User: The target is a fibronectin type-III domain of human usherin: EVSPPDLWAVSATQMNVCWSPPTVQNGKITKYLVRYDNKESLAGQGLCLLVSHLQPYSQYNFSLVACTNGGCTASVSKSAWTMEALPE
The starting nanobody, numbered sequentially along its chain, is: QVQLQESGGGLVQPGGSLRLSCAASGDSIDNYAMGWYRQAPGHQRELVAVKRVVGPEWYTESVKGRFTISRDNARKMVYLQMNSLKPEDTAVYYCNAQDPSRYDARPSRYQYWGQGTQVTVSS

Folding the sequences together gives this model.
Amino acid sequence: EVSPPDLWAVSATQMNVCWSPPTVQNGKITKYLVRYDNKESLAGQGLCLLVSHLQPYSQYNFSLVACTNGGCTASVSKSAWTMEALPE
Amino acid sequence: QVQLQESGGGLVQPGGSLRLSCAASGDSIDNYAMGWYRQAPGHQRELVAVKRVVGPEWYTESVKGRFTISRDNARKMVYLQMNSLKPEDTAVYYCNAQDPSRYDARPSRYQYWGQGTQVTVSS
Repeated sequence: EVSPPDLWAVSATQMNVCWSPPTVQNGKITKYLVRYDNKESLAGQGLCLLVSHLQPYSQYNFSLVACTNGGCTASVSKSAWTMEALPE
Repeated sequence: QVQLQESGGGLVQPGGSLRLSCAASGDSIDNYAMGWYRQAPGHQRELVAVKRVVGPEWYTESVKGRFTISRDNARKMVYLQMNSLKPEDTAVYYCNAQDPSRYDARPSRYQYWGQGTQVTVSS
């Protein structure tokens, strides 16, 4: 089972997404992906990803995908809001 | 409910140091992630540093090695030690508390903010 990531709004348009390795890996982790908005962003073998180009004051759902050569497992989603921006 | 009040800002020359304090009142901060954000005029507010309940501190790249966040839960205090200050660090600094059990709620219900303290770095 893969735990959902921790989320921190860095700004109105960026979210810092971080995690810990799964406690039971069943192999060597070859990559992590962060899934949001029907997109996947590659995090490689790191434990954090800065997600950019988000909309201000908007809620996003993120899940973590951890992969071995045997396949991938996704976490449940966790949500957070981006910050407000200056009016335009 | 947590109320936060920052102090320790001021005017300092480049290369100088300041220590910001954040006093919390109301609920215990033991289970809150505590952070410092900053906002310069005409810019969006940005995260500077965070002290998690469990796990390592996080710092934005531009302040790594110069700033240190710390907390004293018994005294309900959070600090930001700022060394080697640069003109680019000029901003209003805000203390922030987040309840990690409520990230799925609207921001006003799981985040608490102080009023801010001005830091000005100029020659």

Expert: Every structure here is predicted, and every verdict on binding is computed from those structures rather than measured.

User: What happens when the nanobody takes the swaps R52L and Q98A?

Expert: R52 in CDR2 rests against target W8, which Q98 in CDR3 only grazes. The pair is predicted to weaken binding, so the starting design remains the baseline. The mutant has no reliable pose. Shortening both side chains may leave W8 less covered, though neither swap can be blamed individually.

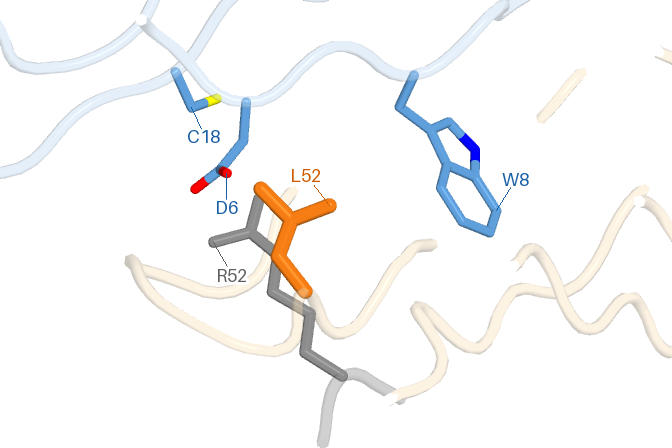
R52L is shown near target D6, W8 and C18, with the old side chain gray, the new one orange and target residues blue. Each close-up shows one of several predicted models, with close polar atoms joined by dashes; some don't hold up in repeat predictions, and the text doesn't count them.

User: What about R52I with Y110L?

Expert: R52 lies against target W8, while Y110 in CDR3 brushes target A80 and W81. This mutant underperforms in silico and is dropped. It cannot be placed with confidence. Isoleucine may lack the reach and charge that suit arginine to an aromatic ring, but Y110L could also contribute.

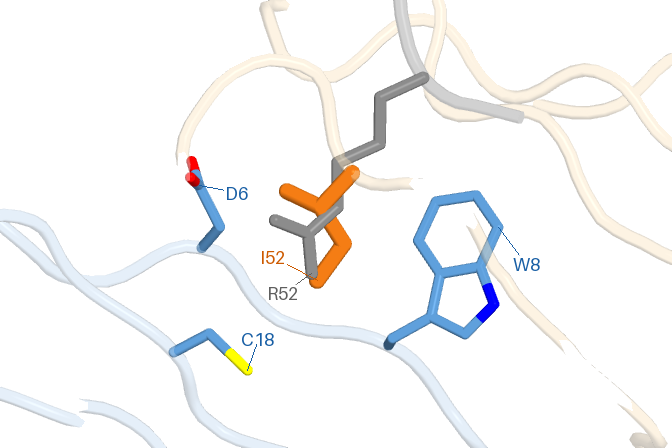
R52I appears with target D6, W8 and C18.

User: How does Y103G fare alone?

Expert: Y103 in CDR3 leans on target K78. Predicted affinity is essentially unchanged, and the baseline stays. The backbones of G103 and binder D104 now hydrogen-bond to target Q59, and binder P107 meets target Y57. These contacts may offset the missing ring.

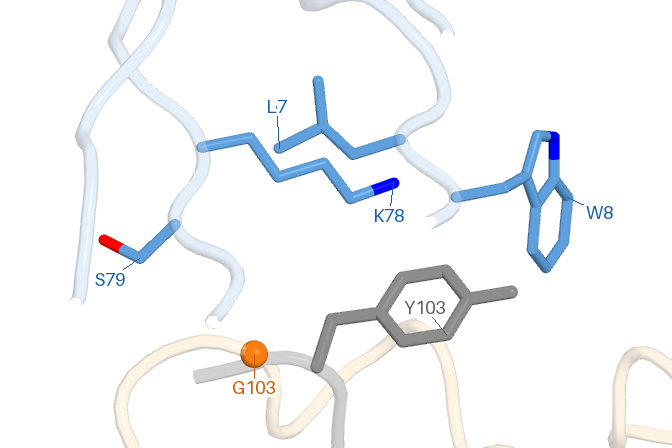
Y103G is drawn beside target L7, W8, K78 and S79.

User: And Y110F?

Expert: Y110 makes only glancing contact with target A80 and W81. The mutant roughly matches the baseline in silico and is not adopted. F110 has no lasting contact with the target, and the tyrosine hydroxyl seems to add little.

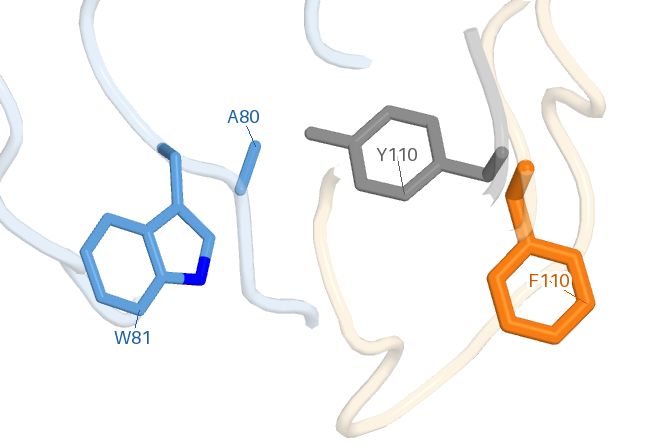
Y110F is pictured with target A80 and W81.

User: What do D104T and P107Y do in CDR3?

Expert: D104 skims target Q59 and S79, and P107 sits on target W81. Predicted affinity falls, so both original residues stay. No dependable pose emerges. Proline stiffens a loop and fits well against tryptophan, so losing it is a plausible cause, though its effect cannot be separated from that of D104T.

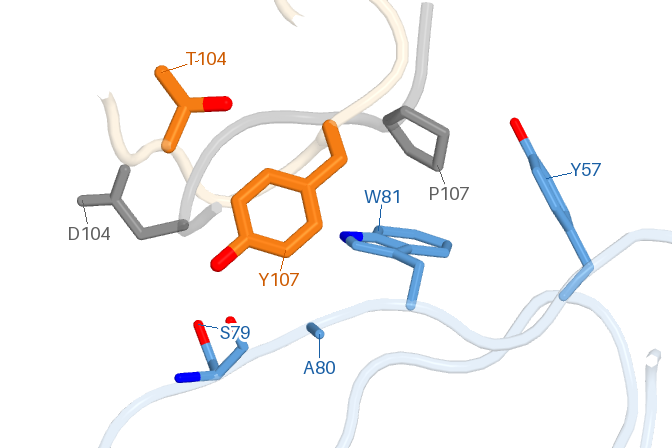
P107Y and D104T are laid onto the earlier design's pose, near target Y57, S79, A80 and W81.

User: What if the swap is Y103R?

Expert: It replaces the tyrosine lying against target K78. Computed binding holds about level, leaving the baseline as it is. R103 hydrogen-bonds to the backbone of target L7 and touches W8, while the backbone of binder D104 bonds to target Q59. This looks like an even trade of contacts.

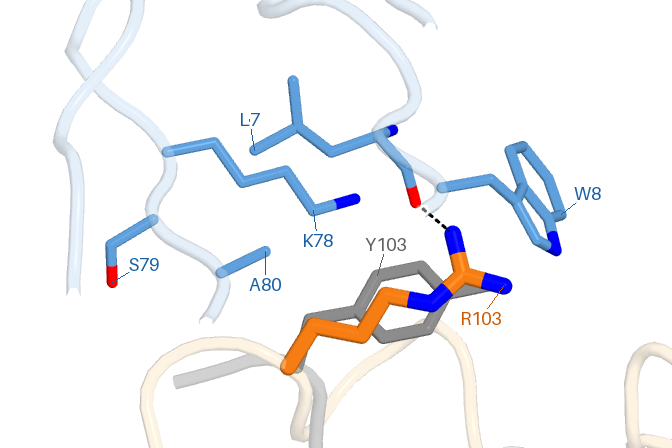
Y103R is shown among target L7, W8, K78, S79 and A80.

User: How about V50Y together with Y103N?

Expert: V50 in CDR2 contacts target W8, and Y103 contacts target K78. Together the swaps are predicted to strengthen binding, and this mutant becomes the baseline. Y50 keeps the W8 contact and adds a hydrogen bond to target N16, while N103 bonds to the backbone of target L7. Either polar contact might help, but the gain belongs to the pair.

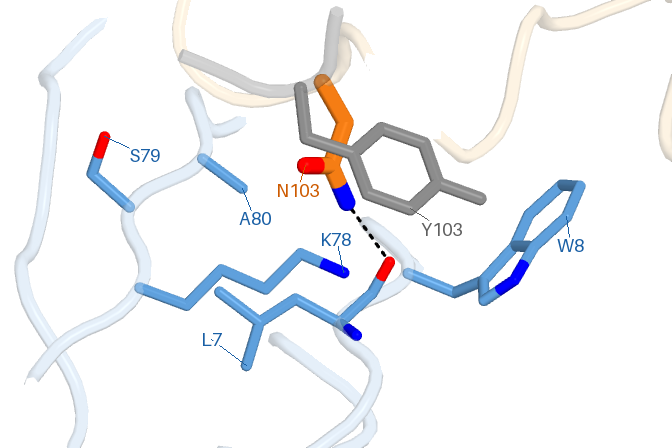
Y103N appears alongside target L7, W8, K78, S79 and A80.

User: From there, what do Y50F and P107K do?

Expert: Y50 touches target W8 and bonds to N16, and P107 rests on target W81. Predicted affinity falls sharply, and the mutant is set aside. Its placement on the target is uncertain. Phenylalanine cannot make the N16 bond, and lysine gives up proline's rigid ring. The loss could come mostly from the proline, so it does not establish a need for the hydroxyl.

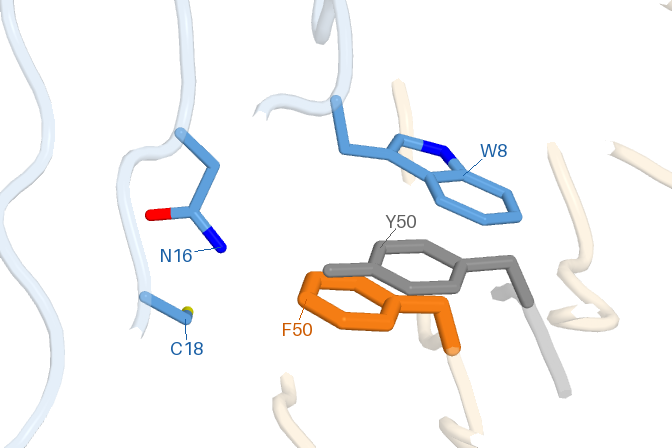
Y50F is drawn with target W8, N16 and C18.

User: What comes of R52W plus N103D?

Expert: In this baseline, R52 forms a salt bridge with target D6, and N103 bonds to the backbone of target L7. The mutant underperforms badly in silico, so neither swap is kept. There is no trustworthy pose to inspect. Tryptophan cannot pair with the charge on D6, and aspartate lacks asparagine's hydrogen-bond donor, so both swaps may remove useful polar contacts.

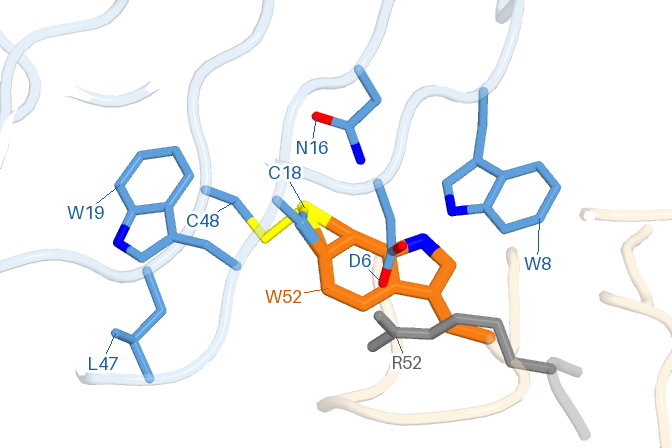
R52W is shown with nearby target residues, including D6, W8, N16 and C18.

User: And A33N with Q98K?

Expert: A33 in CDR1 and Q98 both lie against target W8 at this stage. Predicted affinity rises, and both swaps enter the baseline. Neither new residue holds a steady contact with the target. Instead, binder R52 and W58 settle against W8, while binder Y50 loses its bond to target N16. The benefit may be indirect, arising from a rearrangement around W8.

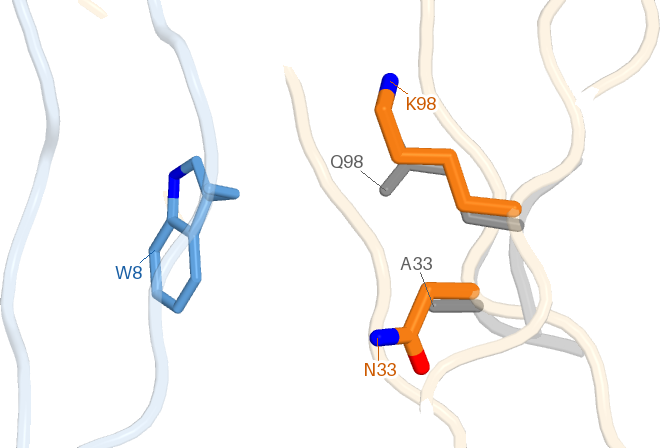
Q98K and A33N are pictured with target W8.

User: What is the effect of N103W and R109E?

Expert: N103 now only brushes target L7 and the stretch from K78 to W81, and R109 in CDR3 has no stable partner on the target. These swaps are predicted to weaken binding and are discarded. W103 presses on target K78 and S79, while E109 stays unengaged. Target W8 gains binder N33, L47 and K98 as neighbours but loses R52 and W58. That shift or the charge reversal may be costly, but the contacts give no clear explanation.

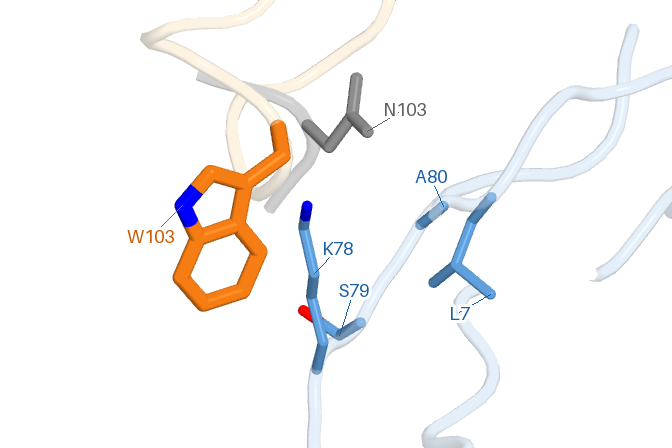
N103W appears near target L7, K78, S79 and A80.

User: How does R52L behave alongside A105W?

Expert: R52 pairs with the charge on target D6 and lies against W8, while A105 in CDR3 grazes target W81. Computed affinity falls steeply, and the baseline stands. The mutant finds no convincing pose. Leucine cannot form the salt bridge, which plausibly matters, though a bulky tryptophan might also crowd W81.

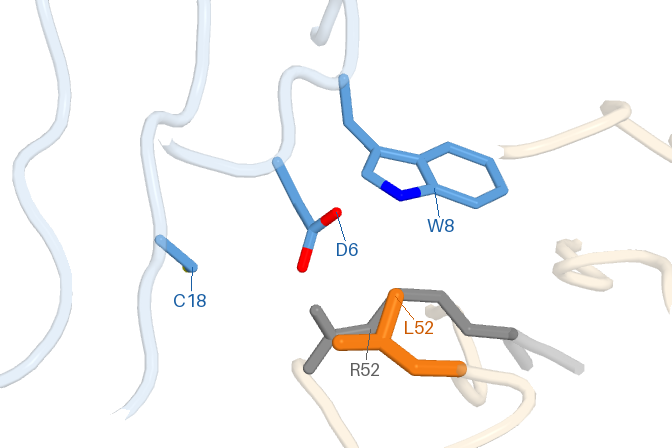
R52L is drawn beside target D6, W8 and C18.

User: What does Y50G do by itself?

Expert: It removes a ring that lies against target W8. The mutant outperforms the baseline in silico and takes its place. G50 scarcely reaches W8, but binder N33 and framework L47 now contact it, and framework Y37 hydrogen-bonds to it, while binder W58 loses its contact. This lone swap earns the credit. In this setting, removing the side chain probably gives W8 room to nestle against the framework.

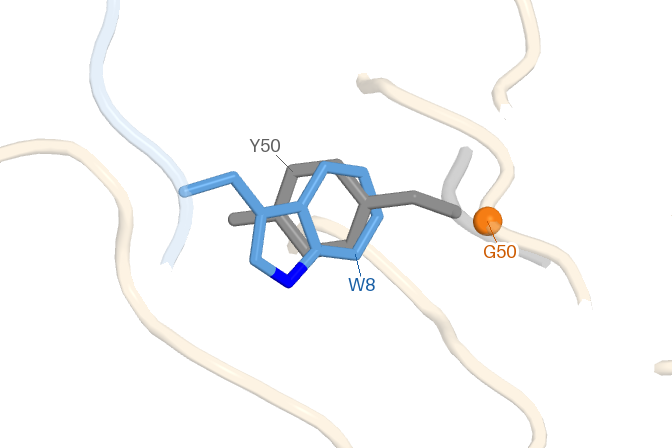
Y50G is shown next to target W8.

User: What about K51T and R52H in CDR2?

Expert: K51 hardly touches target W8. R52 forms a salt bridge with target D6, hydrogen-bonds to N16 and contacts W8 and C18. Predicted affinity falls, so the baseline is unchanged. T51 remains peripheral, and H52 keeps arginine's partners, with a hydrogen bond to D6 replacing the salt bridge. Binder N33, P56 and P100 even gain contacts with target D6, C48 and K78, respectively. These may not make up for arginine's charge and reach, although K51T also removes a positive charge.

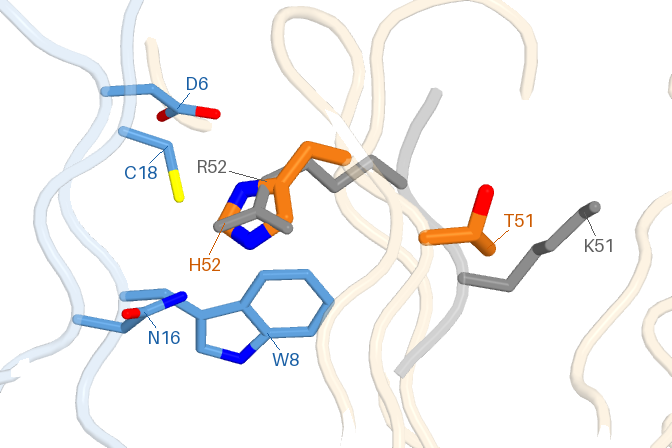
R52H and K51T appear with target D6, W8, N16 and C18.

User: How do N33S and P107Y fare?

Expert: N33 touches target W8, and P107 sits against target Y57 and W81. In silico the mutant underperforms, and it is not carried forward. S33 still meets W8, but Y107 makes no lasting contact, and binder R106 loses its hydrogen bond to Y57. The lost contacts point toward the proline swap, without isolating it.

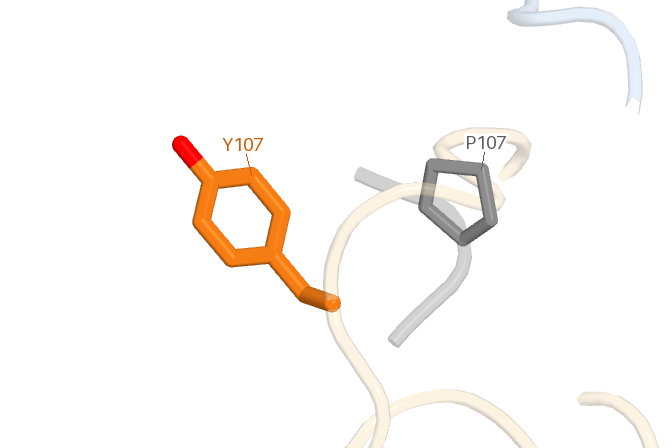
P107Y is shown with the old binder laid onto the new pose and no target residue close enough to draw.

User: And N33F combined with R106N?

Expert: N33 rests on target W8, while R106 in CDR3 bonds to target Y57 and leans on W81. The combination is predicted to strengthen binding and becomes the baseline. F33 covers both target D6 and W8, and the backbone of binder P100 bonds to target K78. N106 only skims W81, and binder P107 leaves Y57. Broader aromatic packing may outweigh those losses, though neither swap is tested alone.

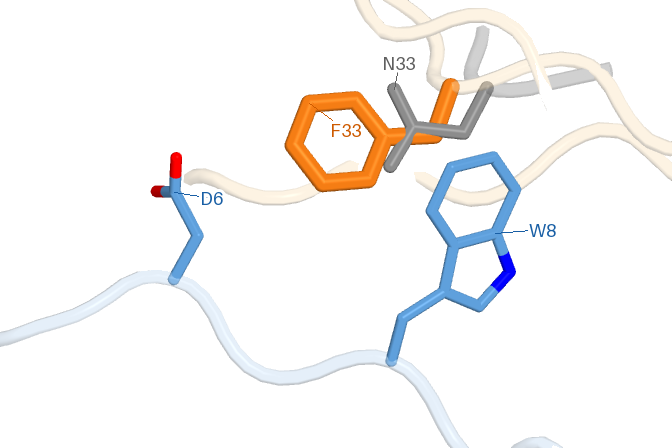
N33F is pictured with target D6 and W8.

User: Which design is best overall?

Expert: The current baseline, which carries A33F, V50G, Q98K, Y103N and R106N relative to the start. It far outperforms the starting nanobody in silico, and its interface is confidently predicted.

Its sequence is: QVQLQESGGGLVQPGGSLRLSCAASGDSIDNYFMGWYRQAPGHQRELVAGKRVVGPEWYTESVKGRFTISRDNARKMVYLQMNSLKPEDTAVYYCNAKDPSRNDANPSRYQYWGQGTQVTVSS

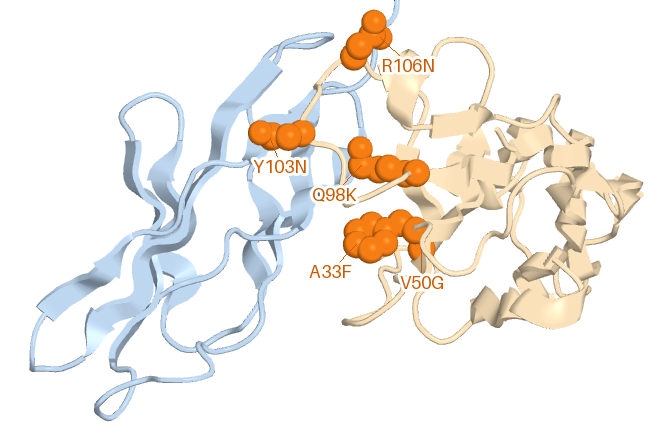
The whole final complex shows the target in pale blue and the binder in pale orange, with side chains that differ from the start as orange spheres.

User: What does this target want from a binder?

Expert: The predictions favor a pocket around target W8, lined by binder F33, Y37, L47, R52 and K98. An aromatic ring at 33 and a long side chain at 98 suit that pocket, though each arrives with another swap. With these neighbours largely in place, glycine at 50 does better than tyrosine. Arginine is favored at 52, where it reaches target W8, N16 and C18, and in several earlier baselines D6.

Around the pocket, binder Y37 and L47 hydrogen-bond to the target's strand backbone at A9 and V10. Binder P56 covers target C18 and C48, and binder W58 covers target V10, N16 and L50. Framework Y37, R45 and W113 meet target M83, with binder Q44 against target A85. None of these is varied, so their support is structural only. In CDR3, compact A105 and P107 lie against target W81, and the P100 backbone bonds to target K78. Binder position 103 accepts glycine or arginine in the starting design, and 110 accepts phenylalanine.

The predictions argue against replacing binder R52 with leucine, isoleucine, tryptophan or histidine, or P107 with tyrosine or lysine. Every such mutant underperforms in silico, although each also carries a second swap.